# Designing a minibinder for a ChrR-like cupin

The target is a bacterial ChrR-like cupin domain-containing protein.

Target sequence: MTTNTPDQNALRNFRFDTKTVDWKDFITAGCYYKLLDVNVGARTADMIVKFDPGARCMYHRHVAPATSLVLEGELHIVDQTDTGEKLRTIKPAGTYTAGAEDDMHVEGGGENGVIVYFSMRGDSDRIYDLLDAKLNLKRAITIHDFAKDLQHWAR

Starting binder, the first baseline: GDDDLEDDPADILRFARRLLRRLRRYMRNVRADFRVLINYFNQNSDDDDPDVRERMRAYRRNFRDDMREFRRIERAVERLIRELEQ

This is the structural model for those sequences.
Amino acid sequence: MTTNTPDQNALRNFRFDTKTVDWKDFITAGCYYKLLDVNVGARTADMIVKFDPGARCMYHRHVAPATSLVLEGELHIVDQTDTGEKLRTIKPAGTYTAGAEDDMHVEGGGENGVIVYFSMRGDSDRIYDLLDAKLNLKRAITIHDFAKDLQHWAR
Amino acid sequence: GDDDLEDDPADILRFARRLLRRLRRYMRNVRADFRVLINYFNQNSDDDDPDVRERMRAYRRNFRDDMREFRRIERAVERLIRELEQ
């Protein structure tokens, strides 16, 4: 009798539970994304992001304009203040937002979470910046970072 | 002045149609990868090891849950497209 087991990493990858933290070198509980397409030459990336209820991404600034469409739930844009979090904007399902550069924000899921489609269209390799709470650059994320991550799904 | 431009329904429609194509391609790739692993398991196991069985049940359950979620998203995009086409 022989014991046959599938590759544990391959089986784990079929969850497609790619968290933004794993490849962006930051910790964000309840934030998940799936890359749908990456084009290095055009400097474009398309992804679906899911936030659990109340989950928040890191502070970031879009270098490549990001156009979005909220698919389910509510996307909450918030400001961090010395007295706590303040809600800036609520984007319910169906909300389309044409992208803008240099929009610094924290976003996340409303009371029931959110699923959002993002499409980023850059003029250079630099797509967005991760910032600390004092707005200092922690890490620049490039189209090549997206392309490296997508290699696990490309055929 | 007050030239507040509203988003053109045609732009939203093009954006949603692009999402739908990419989502469907993504779902096809996920299903294909799942089939590869299931086939690998079936070809390389002639043993009812309970631990292997439980792991495979978990992966099948996770796959079904993921595909259910993606189909829900797909339906939401399809509804939006239908509304914009009217």

All structures here are predicted, and each binding outcome is computed from the modelled interface rather than measured.

## Trial 1

Phe15Tyr + Tyr59Glu + Asp66Thr gives a large predicted loss. In the baseline, Phe15 on binder helix 1 nestles among target Thr67, Ser68, Leu69, Tyr96, Tyr117 and Ser119, while the other two positions, on helix 2, make no steady contact. The pocket may not accommodate an added hydroxyl, but the variant cannot be placed reliably enough to tell.

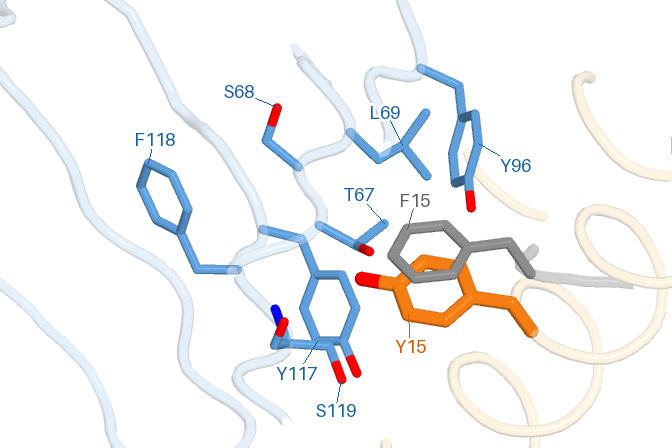
Phe15Tyr, with the old side chain gray, the new one orange and target residues, including Leu69, Tyr96 and Tyr117, blue. The close-ups each come from a single predicted structure, whose polar contacts are dashed; a bond that most other predictions lack is treated as absent in the text.

## Trial 2

Phe15Tyr + Asn29Pro also brings a large predicted loss, with no dependable binding geometry. Binder Asn29 only grazes target Trp153, but proline lacks a backbone amide hydrogen and could disrupt helix 1. Either substitution could be responsible.

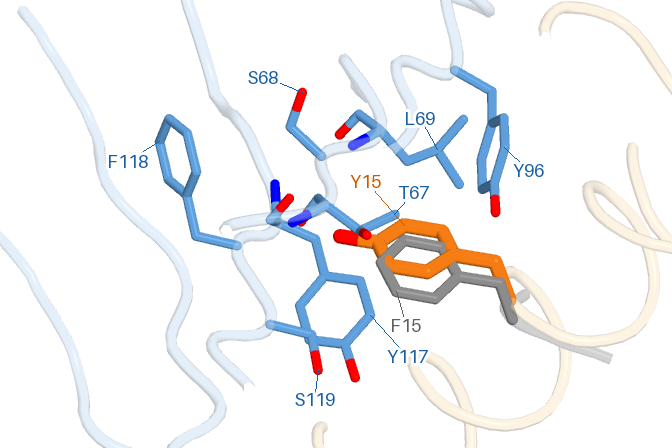
Phe15Tyr overlaid on the baseline pose, near target Thr67, Tyr96 and Ser119.

## Trial 3

Asp33Met + Asp47Asn is a predicted loss. Asp33 on binder helix 1 forms a salt bridge with target Arg155, whereas the binder's loop residue Asp47 has no steady partner. Methionine cannot keep that charge pair, a plausible cost, although the variant's placement is uncertain.

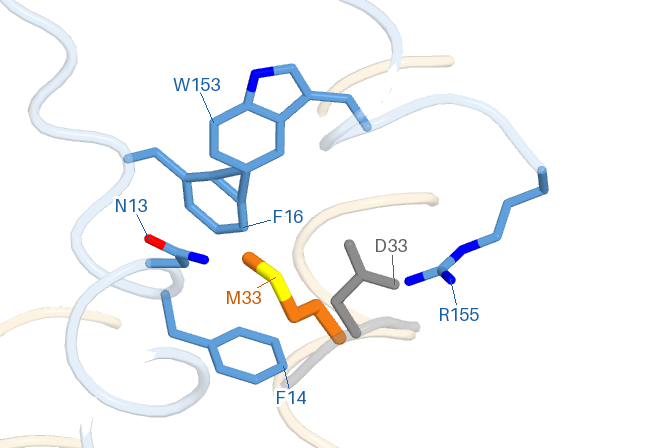
Asp33Met overlaid on the baseline pose, near target Phe14, Trp153 and Arg155.

## Trial 4

A predicted loss follows Val30Ile + Arg55Asn. Binder Val30 (helix 1) and Arg55 (helix 2) only brush target Phe16 and Leu11, respectively. The variant has no reliable pose, and these light contacts do not explain the result.

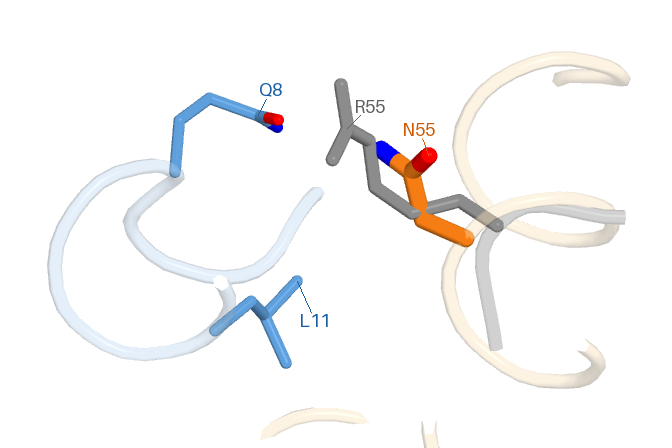
Arg55Asn overlaid on the baseline pose, near target Gln8 and Leu11.

## Trial 5

Leu19Ala + Phe41His produces a large predicted gain and becomes the baseline. On binder helix 1, Ala19 keeps leucine's contact with target Tyr117 but gives up Leu71; position 41 has no steady contact before or after. The binder shifts, its Arg25 hydrogen-bonding to the backbone of target Leu36 and its Phe34 meeting target Phe16. This reseating may explain the gain, but neither substitution is tested alone.

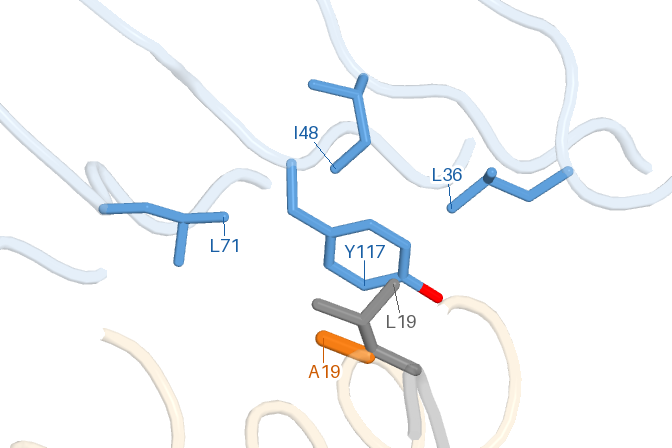
Leu19Ala beside target Leu36, Ile48, Leu71 and Tyr117.

## Trial 6

With Asp33Glu + Phe63Met + Glu69Asn, the predicted loss is large. On binder helix 2, Glu69 gives up a hydrogen bond to target Trp23 and a salt bridge to Lys50, and Met63 lacks phenylalanine's packing against target Phe16. Binder position 33 makes only glancing contacts either way. The pose shifts, plausibly because helix 2 has lost these anchors.

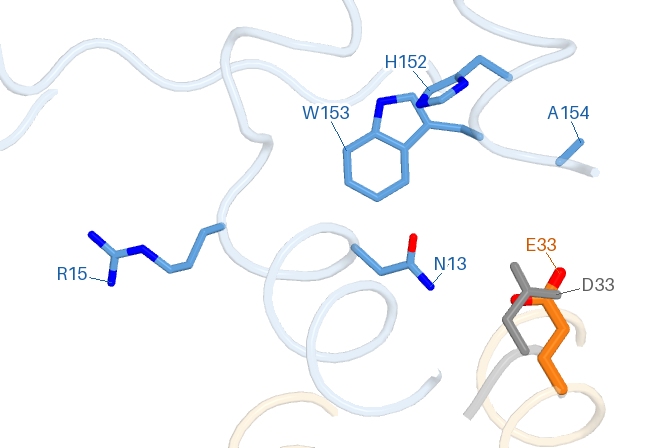
Asp33Glu beside target Asn13, Arg15, Trp153 and Ala154.

## Trial 7

Ala19Leu + Tyr40Arg + Phe70Asp leaves the prediction essentially unchanged, so the baseline stays. Binder Leu19 regains target Leu71, Asp70 replaces packing against target Lys34 with a salt bridge, and binder position 40 remains unengaged. Leucine is tolerated in this combination, which cautions against crediting the earlier gain simply to a smaller residue 19.

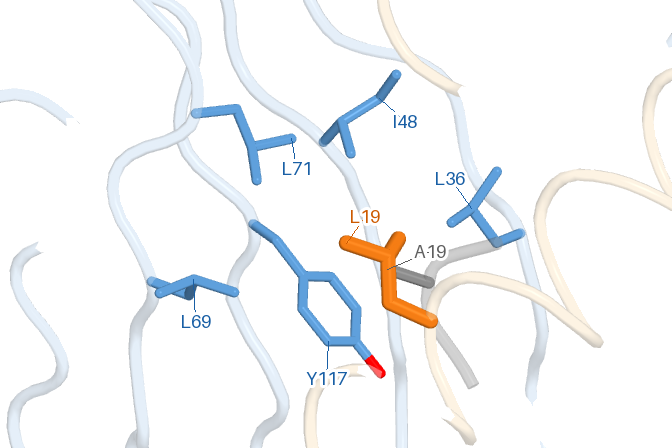
Ala19Leu beside target Leu69, Leu71 and Tyr117.

## Trial 8

Arg22Leu + Arg55Gln yields a predicted gain and is carried forward. Leu22 on binder helix 1 lies against target Leu36, Asp37 and Asp46. Arginine's salt bridges to those aspartates pass to binder Arg18, which also switches its hydrogen bond from target Ser119 to Tyr117. The patch thus appears to gain nonpolar packing while keeping a positive partner. Binder Gln55 only skims target Leu11, though it may contribute.

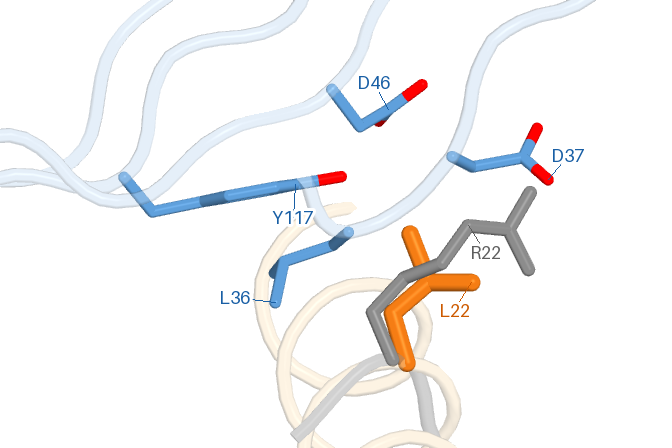
Arg22Leu beside target Leu36, Asp37 and Asp46.

## Trial 9

Ile12Tyr + Phe15Met + Asp66Met results in a large predicted loss. Binder Tyr12 adds contact with target Leu69 and a hydrogen bond to the Gly94 backbone. However, binder Met15 no longer reaches target Ser119, and Met66 trades a salt bridge with target Lys34 for packing. The pose shifts, and the added contacts apparently cannot make up for the missing ring or charge.

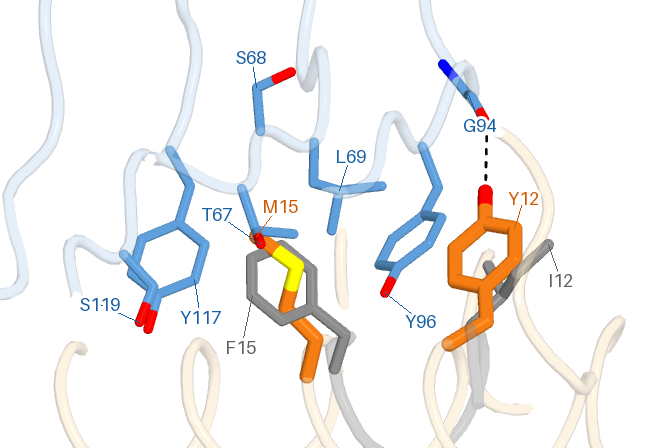
Ile12Tyr + Phe15Met beside target Leu69, Gly94, Tyr96 and Ser119.

## Trial 10

Val36Glu + Asp66Asn makes little predicted difference and is not kept. Glu36 on binder helix 1 loosens the contact with target Phe14, and Asn66 exchanges the salt bridge to target Lys34 for packing against Val21. A new charge pair between binder Asp33 and target Arg15 may compensate.

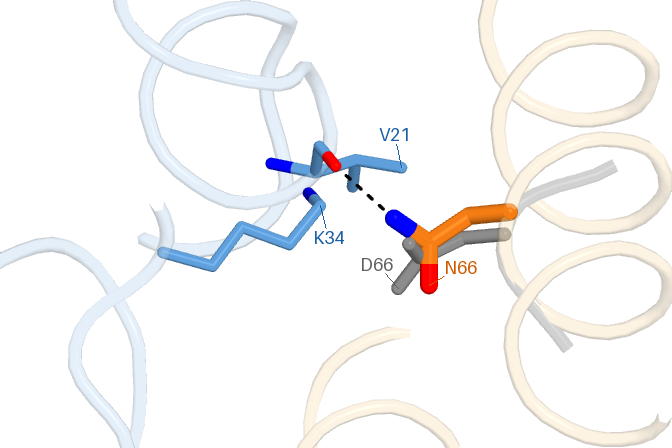
Asp66Asn beside target Val21 and Lys34.

## Trial 11

A large predicted loss comes with Asn62His + Glu69Leu + Ile73Pro, all on binder helix 2. His62 loses contact with target Thr18, and Leu69 cannot reproduce glutamate's polar bonds to target Trp23 and Lys50. Binder Pro73 still touches target Ile115 and adds Leu71, but it may distort the helix.

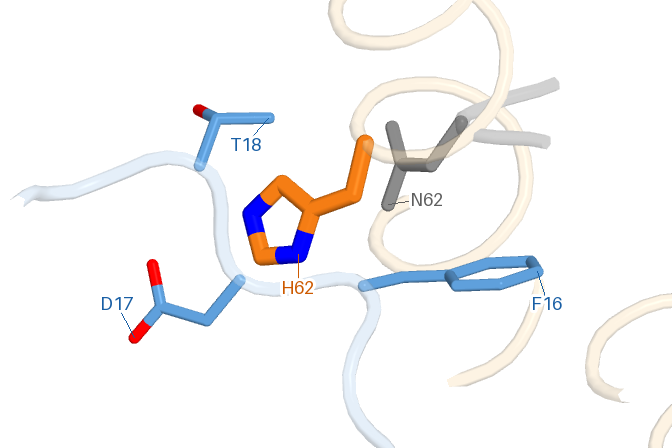
Asn62His beside target Phe16, Asp17 and Thr18.

## Trial 12

The prediction holds level for Ile12Val + Asp46Glu, and the baseline stays. Val12 on binder helix 1 rests against target Tyr96 as isoleucine does, suggesting that a smaller branched side chain suffices. Binder position 46 lies in a loop with no lasting target contact in either form.

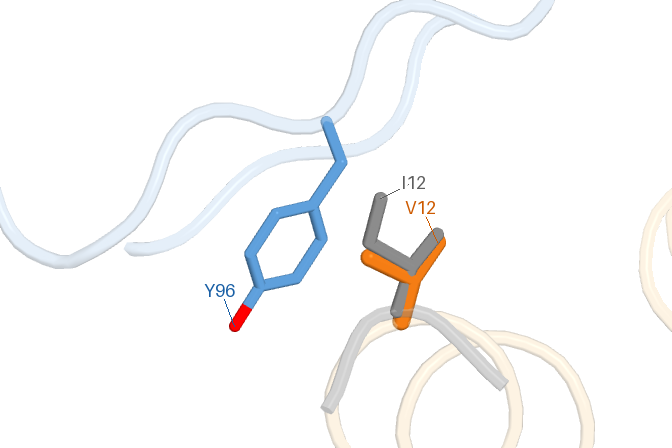
Ile12Val beside target Tyr96.

## Trial 13

Arg18Trp + Tyr26Met leads to a predicted loss. Binder Trp18 cannot form arginine's salt bridges with target Asp37 and Asp46. Further along helix 1, Met26 retains target Leu36 but loses tyrosine's hydrogen bond to Lys34 and its contact with Trp153. Hydrophobic bulk seems a poor replacement for polar bonds at one or both positions.

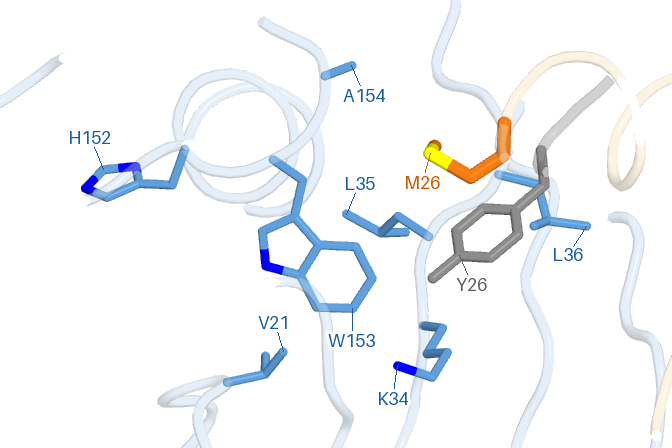
Tyr26Met beside target Lys34, Leu36 and Trp153.

## Trial 14

For Asp33Pro + Phe34Met, the outcome is a predicted loss. Binder Met34 preserves the contact with target Phe16, while Pro33 swaps the salt bridge to target Arg155 for packing against Phe14. Losing that charge or straining helix 1 could account for the result.

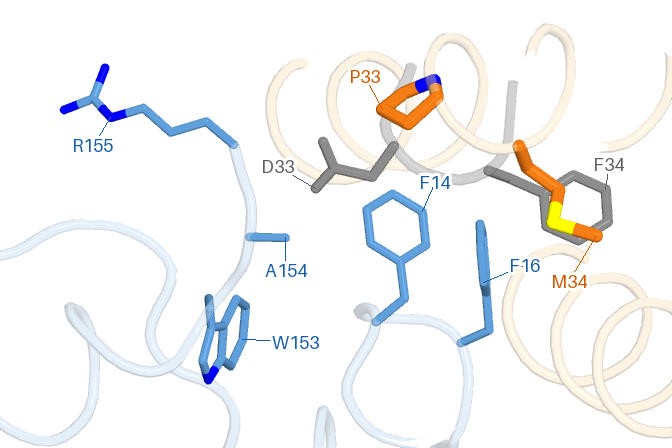
Asp33Pro + Phe34Met beside target Phe14, Phe16 and Arg155.

## Trial 15

Ala19Val + Arg72Glu causes a large predicted loss. Arg72 on binder helix 2 pairs with target Glu72, so the reversal replaces a salt bridge with two acids that probably repel. Binder Val19 still meets target Tyr117. Since leucine was tolerated there, size alone is an unlikely cause, although valine's branching near the backbone may matter.

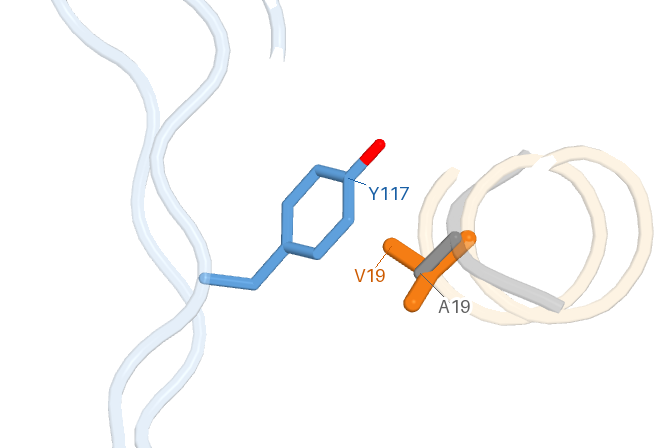
Ala19Val beside target Tyr117.

## Trial 16

Leu37Gln + Asn62Ala + Asp66Asn delivers a predicted gain and becomes the baseline. Gln37 on binder helix 1 leaves target Phe14, keeps Phe16 and hydrogen-bonds to the Asp17 backbone. Binder Ala62 releases target Thr18, while Asn66 touches target Val21 and holds Lys34 by a hydrogen bond instead of a salt bridge. As the pose shifts, binder Tyr26 and Asp33 both hydrogen-bond to target Thr20. This polar network may underlie the gain, which cannot be assigned to one substitution.

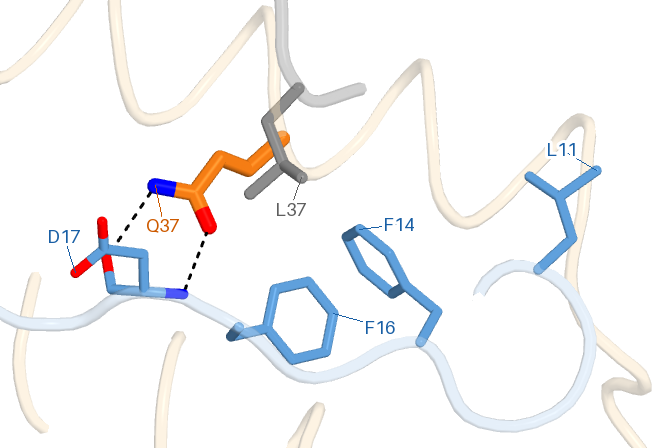
Leu37Gln beside target Phe14, Phe16 and Asp17.

## Trial 17

Phe15Tyr + Arg25Lys + Glu69His shows a large predicted loss, and the variant cannot be positioned with confidence. Besides altering the ring at binder position 15, it replaces Arg25, which bonds to target Asp37 and the Leu36 backbone, and binder Glu69, the partner of target Trp23 and Lys50. Any of these could contribute.

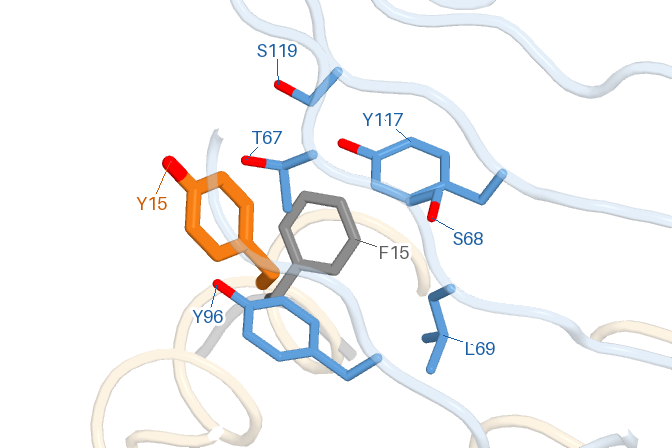
Phe15Tyr beside target Ser68, Tyr96 and Tyr117.

## The best design

The design from trial 16 is best overall, with a large predicted gain over the start and a confidently modelled interface. It carries Leu19Ala + Arg22Leu + Leu37Gln + Phe41His + Arg55Gln + Asn62Ala + Asp66Asn.

Final sequence: GDDDLEDDPADILRFARRALRLLRRYMRNVRADFRVQINYHNQNSDDDDPDVREQMRAYRRAFRDNMREFRRIERAVERLIRELEQ

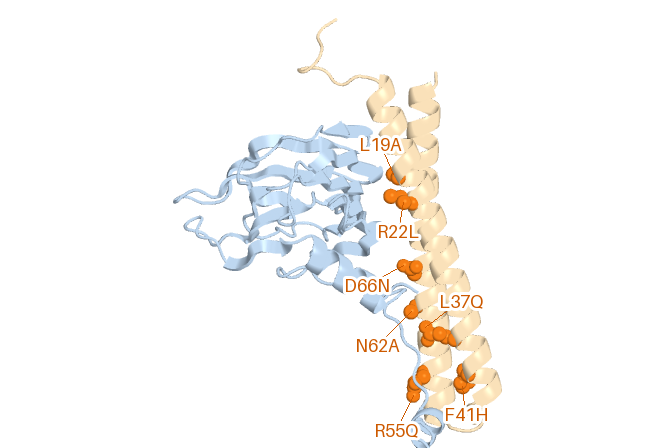
The final complex, with the target pale blue, the binder pale orange and side chains that differ from the start as orange spheres.

## What this target wants

Substitutions were always tested in groups, so preferences at single positions are inferences.

On binder helix 1, the predictions favor phenylalanine at 15, in the pocket around target Leu69, Tyr96 and Tyr117, flanked by aliphatic residues at 12 and 19. The patch formed by target Leu36, Asp37 and Asp46 suits a binder with leucine at 22 between arginines at 18 and 25. Further along, binder Tyr26, Asp33 and Gln37 supply hydrogen bonds to a surface comprising target Asp17, Thr20 and Lys34.

On helix 2, the predictions favor complementary charges: binder Glu69 for target Lys50, and binder Arg72 for target Glu72. Asparagine or aspartate at 66 can engage target Lys34. Binder Ile73, Val77 and Leu80 provide nonpolar cover for target Ile115, Leu71 and Leu69, while binder Met56 and Tyr59 pack around target Phe16.

The changes to avoid are those seen only in predicted losses: tyrosine or methionine at 15, proline within either helix, replacement of binder Tyr26 or Asp33, and removal or reversal of the charges at 18, 69 and 72.